# Edits to an antibody Fv modelled against a bacterial YdhG-like protein

The target was a bacterial YdhG-like domain-containing protein.

Target sequence: MESASAQIDAKIKQLADWRGKTFAQVRAIIHAADPEIVEEWKWVKPTNPGTPVFSHAGIVCTGETYKSVVKLTFAKGAALKDPAGLFNSSLDGNVRRAIDIHEDDKIDEGALKDLIRAAVELNLNSKKPRRA

Starting Fv, with heavy (HC) and light (LC) chains each numbered sequentially: VH: DVQLQESGPSLVKPSQTLSLTCSVTGDSSKVQFLSWIRKFPGNRLEYMGFVLFGDYTTYNPSLKSRISITRDTSKNQYYLDLNSVTTEDTATYYCANSALEYWGQGTLVTVSA VL: DIVLTQSPATLSVTPGNSVSLSCRASQSVSKGLHWYQQKSHESPRLLIKYASELQSGIPSRFSGSGSGTDFTLSINSVETEDFGMYFCQQSRYLYPTFGGGTKLEIK

This is the structural model for those sequences.
């Protein structure tokens, strides 16, 4: 039983192209935005070997790789302010929003960090007081 | 809490490789990145680079051809190698966590013939 | 590359007086600006994170303000233990940069 982080490491290494490099960069930005982010490996089933999930007080976002994009999906994205306009996918969704990153896209690290922190704040505001 | 401590030689000759170790004790979960920073004579700080999960690294562009940052998670140790040093690499070297909140005590490395 | 310019380079003050230290970024870092104190023979100590958030355990006489390119660290009623170097640092990008520092010394 490998840890979630080890599973994500393996996924990145298996991608022998720009998607692996891009996902590794995004992963670093997410952790830099919030040192309390926890990695999870979720929704394993016959058709899905597992999905990388980044969490703090609930799901913040997931990271997935497709043929032509690296996609970050924000579980509560519809409730987030996005002043830099990072969301460019799933725009008609009720709750989720996504960022599709294509080959050679420049990643606005500062804006992405702001969005991660906003998502964490949203999670913390919806939680009950700390457990004792 | 977490403690970071640098170790390695205090004197290195020009053209050699400077090699330092950062040892992490206590709550190692508070160290997701391990960063190396150096302070030159005259109090200028320079961020050198970091290492993260899966040995992902980012280096200061001015050092990118000479620097290597690696880790051994089984020992909670992180390593800095800086190749082809000159006297301009004389500095106090620090390791720190990702938020630059926890710092080692620093180790002075002098580069001279 | 983001250059942080701190001023003044040296600030002499009598204990009890208040001071302000400046940090200017070459381009916007939004709120991603942090302040450190470093005394002789010590490691840097985080004082203020994200422009204005006081770090746990830091006295309330320290405060920070600013956003974008212009940032200020204020010390109300300087105490003798406050003398030393002060650095700003930006974290908007994974490759952080530091200011050149301000030396706070007794007048």
């Amino acid at each position: 039983m490998e840890s979630a982080s080890a599973q994500i490491d393996a996924k990145i290494k298996q991608l022998a192209d720009w998607r692996g490099k891009t996902f590794a960069q995004v992963r670093a930005i997410i952790h830099a935005a919030d040192p309390e982010i926890v990695e999870e490996w979720k929704w394993v089933k016959p058709t899905n070997p597992g999905t990388p999930v980044f969490s703090h007080a609930g799901i913040v976002c997931t990271g997935e790789t497709y043929k032509s994009v690296v996609k970050l999906t924000f579980a509560k994205g519809a409730a987030l302010k996005d002043p830099a306009g990072l969301f460019n996918s799933s725009l008609d969704g009720n709750v989720r929003r996504a960022i599709d990153i294509h080959e050679d896209d420049k990643i606005d690290e500062g804006a992405l960090k702001d969005l991660i922190r906003a998502a964490v704040e949203l999670n913390l505001n919806s939680k009950k007081p700390r457990r004792a | 809490d977490v403690q970071l401590q640098e170790s390695g030689p205090s004197l290195v000759k020009p053209s050699q490789t400077l090699s330092l170790t950062c040892s992490v004790t206590g709550d190692s979960s508070k160290v997701q990145f391990l960063s190396w920073i150096r302070k030159f004579p005259g109090n200028r700080l320079e961020y050198m680079g970091f290492v993260l999960f899966g040995d992902y690294t980012t280096y200061n562009p001015s050092l990118k051809s000479r620097i290597s940052i690696t880790r051994d998670t089984s020992k909670n140790q992180y390593y800095l190698d800086l190749n082809s040093v000159t006297t301009e690499d004389t500095a106090t070297y620090y390791c720190a966590n990702s938020a630059l909140e926890y710092w080692g005590q620093g180790t002075l490395v002098t580069v001279s013939a | 590359d983001i250059v942080l310019t701190q001023s003044p380079a040296t600030l002499s003050v009598t204990p009890g007086n208040s001071v302000s230290l400046s940090c200017r970024a070459s381009q916007s870092v939004s709120k991603g600006l942090h302040w450190y104190q470093q005394k002789s023979h010590e490691s840097p100590r985080l004082l203020i994170k994200y422009a204005s958030e006081l770090q746990s355990g830091i006295p309330s006489r320290f405060s920070g303000s600013g956003s974008g390119t212009d940032f200020t660290l204020s010390i109300n009623s300087v105490e003798t233990e406050d003398f030393g170097m002060y650095f700003c640092q930006q974290s908007r990008y994974l490759y952080p940069t530091f200011g050149g520092g301000t030396k706070l010394e007794i007048k």

All structures and outcomes below were computed, and none was checked by experiment.

## CDR-L3 and the helix bearing D114

Our model estimated that LC R92K/L94W greatly diminished binding relative to the starting design, which served as the first reference. In CDR-L3, LC R92 had rested on target G110 and formed a salt bridge with D114. LC L94 had packed against target A28, I29 and E109 while hydrogen bonding to E109 through its backbone. The mutant gave no reliable pose. Lysine keeps the charge with less reach, and tryptophan needs far more room than leucine, but their effects could not be separated.

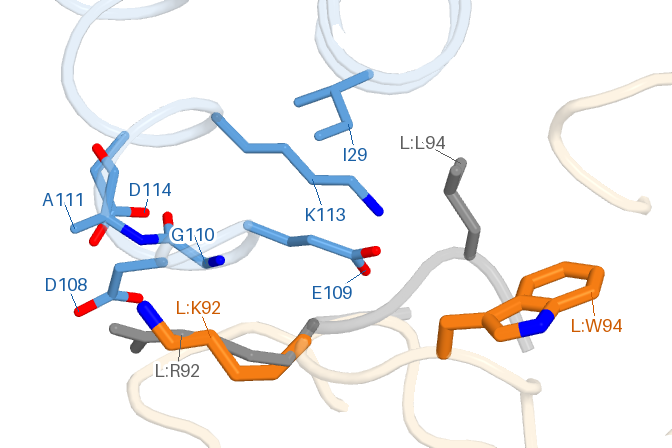
LC R92K/L94W laid onto the earlier pose near target I29, E109, G110 and D114, with old side chains gray, new ones orange and target residues blue. Dashes in these pictures mark polar contacts in a single prediction; the discussion ignores those that don't recur across predictions.

When LC R92P was made, predicted affinity fell sharply. Again the model could not place the binder with confidence. Proline cannot form the salt bridge with target D114, and it restricts the backbone of a loop whose main chain bonded to the target. Either change could have been responsible.

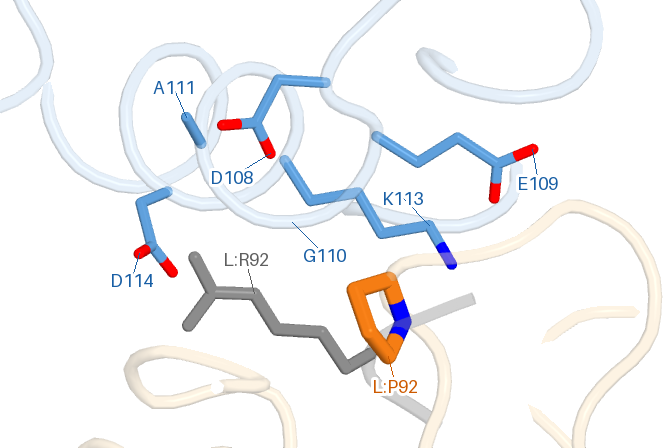
LC R92P beside target G110, K113 and D114.

## CDR-H1, CDR-H2 and CDR-L3 around A28 and H31

For HC F53V, the computed effect on binding was neutral, and the reference was retained. The CDR-H2 phenylalanine had lain against target S5, R27, H31 and E39, whereas valine only grazed S5, D9, R27 and E39. Meanwhile, HC L52 gained packing on target H31, and the LC Y93 backbone formed a hydrogen bond with target K113. These gains may have offset the missing ring.

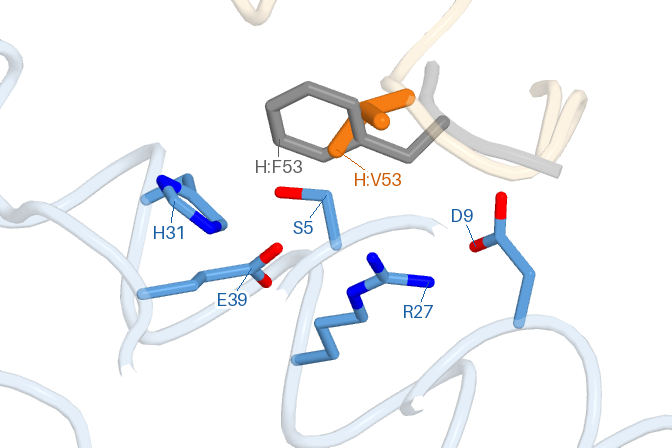
HC F53V among target S5, D9, R27, H31 and E39.

The predicted effect of HC Q32N was stronger binding, and this mutant became the reference. Glutamine at this CDR-H1 position had hydrogen bonded to target H31. Asparagine kept that bond, added one to the backbone of target P35 and packed against this loop proline. Being one methylene shorter probably placed the amide where it could serve both partners.

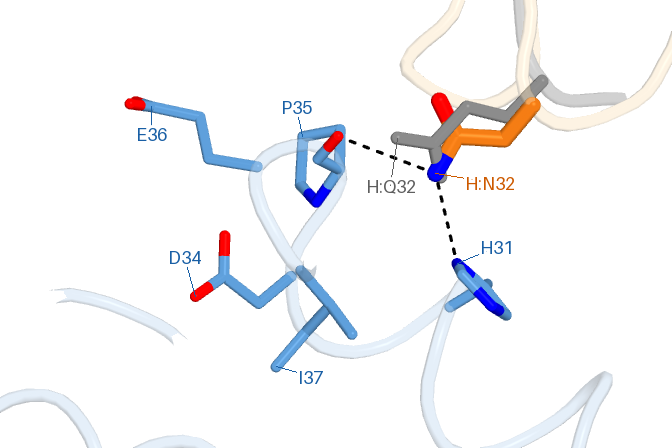
HC Q32N near target H31 and P35.

Our model estimated that LC L94T left binding about the same, and the edit was not carried forward. Threonine gave up the leucine's packing on target A28, I29 and E109. However, it kept the backbone hydrogen bond to E109 and added a side-chain bond to that residue. A polar contact thus appeared able to replace the hydrophobic ones.

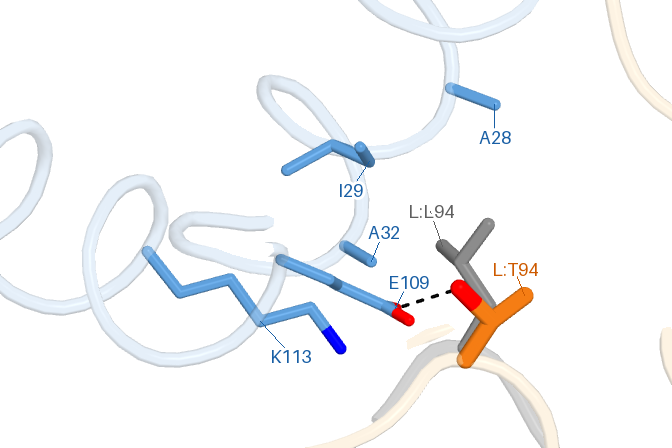
LC L94T near target A28, I29 and E109.

With HC N32L, modelled affinity dropped. Leucine packed on target H31 but lost the hydrogen bonds to H31 and the P35 backbone, along with the packing on P35. New contact between HC F33 and target A28 did not make up the difference. Because leucine is close to asparagine in shape, the comparison suggested that the polar amide was what suited this site.

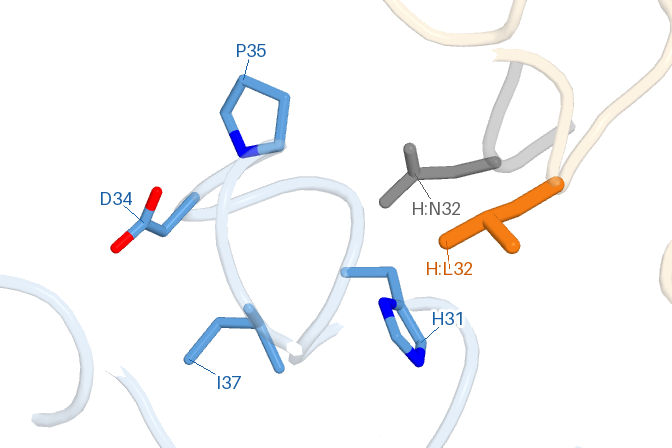
HC N32L near target H31 and P35.

HC G54N was computed to be highly unfavorable for binding. This CDR-H2 glycine had made a backbone hydrogen bond to target D9 in the starting design, although it only brushed D9 in the reference. The mutant had no dependable pose. So faint a contact did not explain the loss, but the loop may have needed glycine's backbone freedom or lacked space for a side chain.

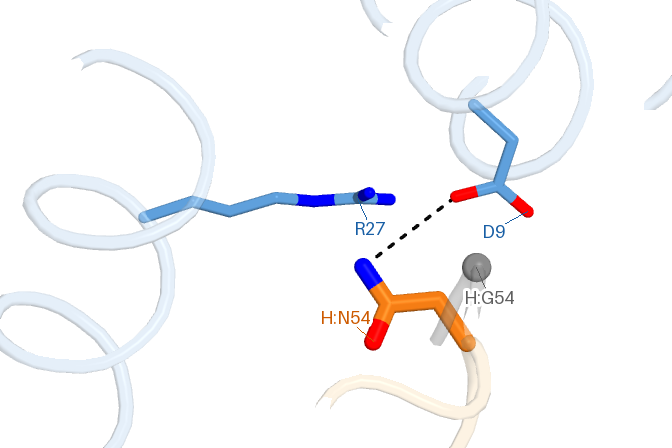
HC G54N near target D9 and R27.

The expected effect of HC L52F was tighter binding, making this mutant the new reference. Leucine had packed only on target A28, while phenylalanine covered R27, A28 and H31 along the same helix. Alanine's small side chain leaves room for a ring, which can also lie against arginine and histidine, so broader packing was a plausible cause. HC F33 also gained contact with target A28, and LC R92 bonded to the target G110 backbone. The gain came despite the loss of HC A99 packing on target P35 and of the salt bridge between LC E53 and target R117.

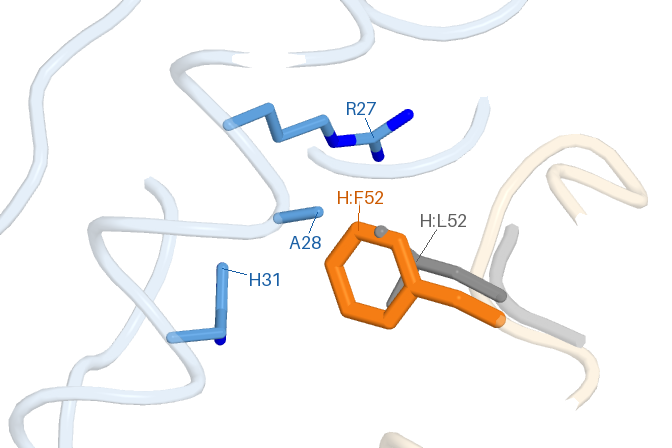
HC L52F against target R27, A28 and H31.

Our model estimated that HC F53L/LC L94S severely weakened binding. At HC 53, packing on target R27, H31 and E39 shrank to R27 alone. Serine at LC 94 lost both the packing on target A28 and I29 and the backbone bond to E109, and only skimmed K113 and R117. Elsewhere, HC N32 lost its bond to target H31, LC R92 its bond to target G110, and LC Y93 its packing on target E109. Since valine had been tolerated at HC 53, the serine was suspect, although neither edit was tested alone.

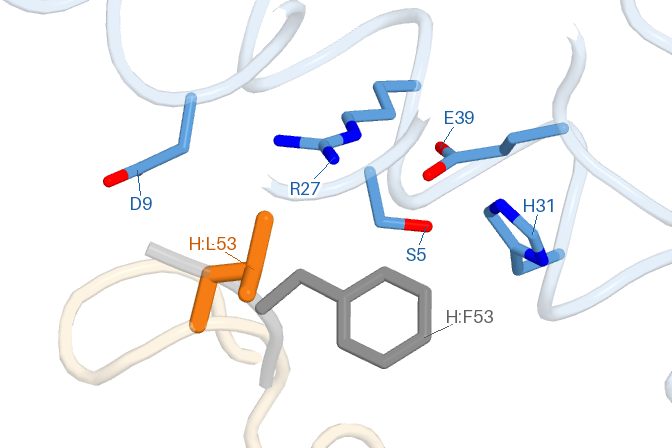
HC F53L among target R27, H31 and E39.

## CDR-L1 and the heavy-chain aromatic contacts

When LC S30I was introduced, predicted affinity declined. Serine and isoleucine both made only marginal contact with target D114 from CDR-L1, so the contacts did not account for the result. A branched hydrophobic group may have been poorly suited to this position near an acidic residue.

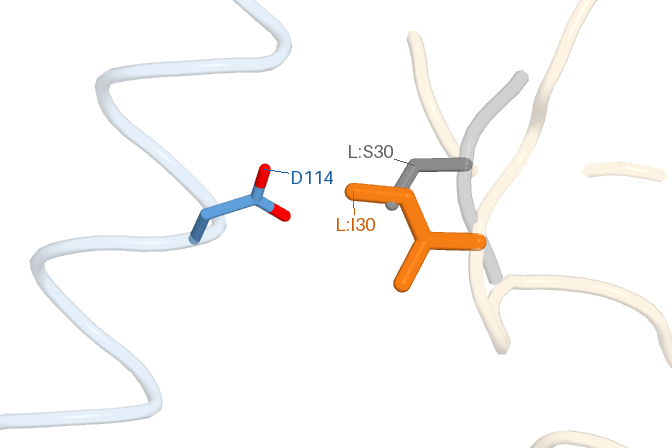
LC S30I near target D114.

The modelled effect of HC F53G/LC G32D on binding was neutral, and neither edit was kept. Glycine at HC 53 gave up packing on target R27, H31 and E39, leaving a faint contact with D9. At LC 32, where glycine had made no stable contact, aspartate formed a salt bridge with target R117. LC Y50 lost its packing on that arginine, and the positive charge of LC R92 came close to it. The backbone bond from LC Y93 to target K113 gave way to one from LC R92. Gains and losses may have cancelled, but the salt bridge's own value remained unknown.

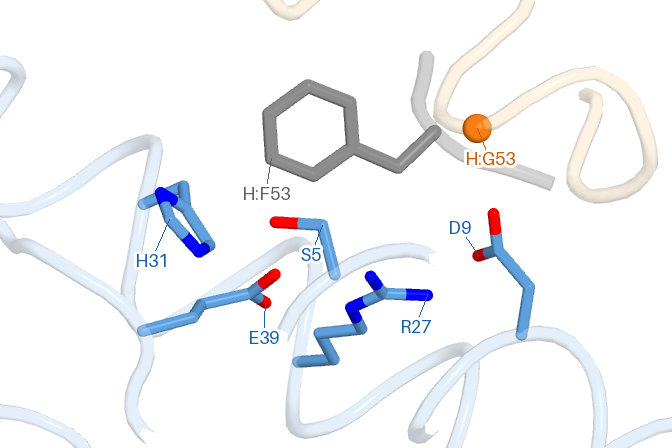
HC F53G near target D9, R27, H31 and E39.

The predicted effect of HC F52M/LC S30Y was much weaker binding. Methionine still packed on target A28 and H31 but not on R27, and HC F33 lost contact with H31. Tyrosine at LC 30 remained as marginal to target D114 as serine had been. The salt bridge between LC E53 and target R117 returned without rescuing the mutant. Earlier results made both the loss of the ring and the enlargement of LC 30 plausible causes.

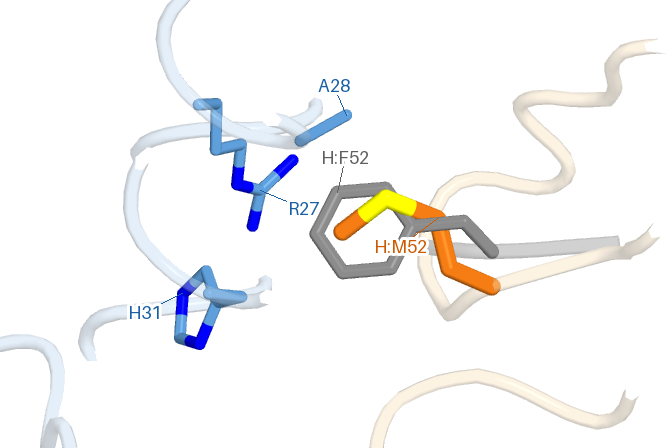
HC F52M against target R27, A28 and H31.

## The surfaces near A32, K113 and R117

Our model estimated that HC F33W/LC S91N boosted binding, and both edits entered the reference. The CDR-H1 phenylalanine had packed on target A28, H31 and A32, and tryptophan retained the alanine contacts. Asparagine at LC 91 made the same backbone bond to target K113 as serine had. HC F53 gained packing on target S5, while HC N32 lost its bond to target H31. These changes did not clearly explain the improvement. The larger ring may have covered the alanines more fully, but neither edit could be credited alone.

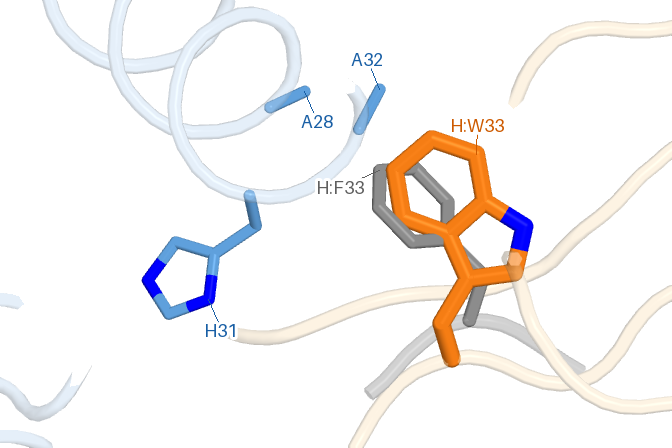
HC F33W against target A28, H31 and A32.

With LC Y50H, computed affinity was essentially preserved, and the reference stood. The CDR-L2 tyrosine had packed on target R117. Histidine kept that packing and added a hydrogen bond to the arginine. Either flat ring apparently sufficed, and the extra bond brought no clear benefit.

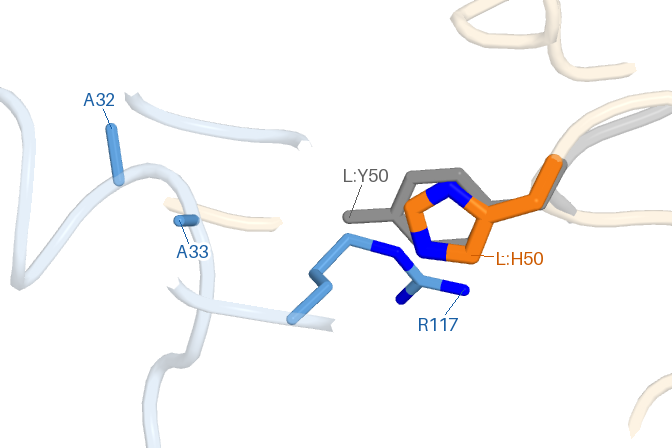
LC Y50H near target A32, A33 and R117.

## The complete interface

The best design carried HC Q32N/F33W/L52F and LC S91N. It was predicted to bind far better than the starting design, with a confidently modelled interface.

Final sequence: VH: DVQLQESGPSLVKPSQTLSLTCSVTGDSSKVNWLSWIRKFPGNRLEYMGFVFFGDYTTYNPSLKSRISITRDTSKNQYYLDLNSVTTEDTATYYCANSALEYWGQGTLVTVSA VL: DIVLTQSPATLSVTPGNSVSLSCRASQSVSKGLHWYQQKSHESPRLLIKYASELQSGIPSRFSGSGSGTDFTLSINSVETEDFGMYFCQQNRYLYPTFGGGTKLEIK

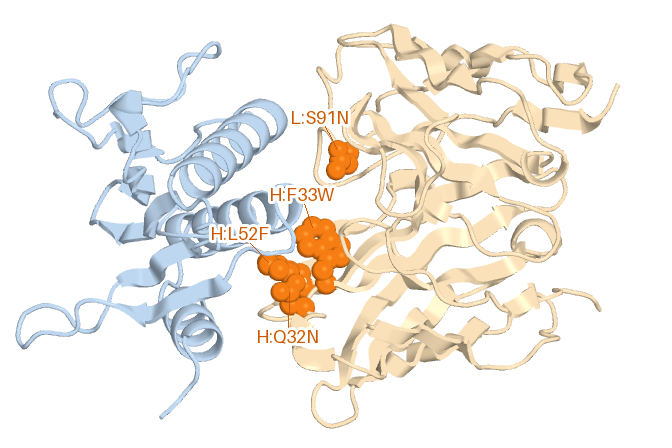
The final complex, with the target pale blue, the binder pale orange and side chains that differ from the start as orange spheres.

The predictions favored aromatic cover over the target helix from A24 to A32. HC W33, F52 and Y56 converged on target A28, with HC F52 also reaching R27 and H31. HC F53 contacted target S5, R27 and E39, but its ring could be lost without a clear penalty. At HC 32, asparagine was preferred to glutamine or leucine, although its hydrogen bonds did not persist in the final model.

On the target helix from E109 to R117, the predictions favored keeping CDR-L3 positioned for backbone bonds to E109 and K113, with LC R92 paired with D114. LC 94 accepted leucine for packing or threonine for hydrogen bonding. Target R117 was met by acidic LC E53 and by a ring at LC 50, either tyrosine or histidine.

The predictions argued against proline at LC 92, asparagine in place of HC G54, leucine at HC 32 and bulky hydrophobic residues at LC 30. Tryptophan or serine at LC 94, lysine at LC 92, methionine at HC 52 and leucine at HC 53 were also doubtful, but appeared only in double mutants.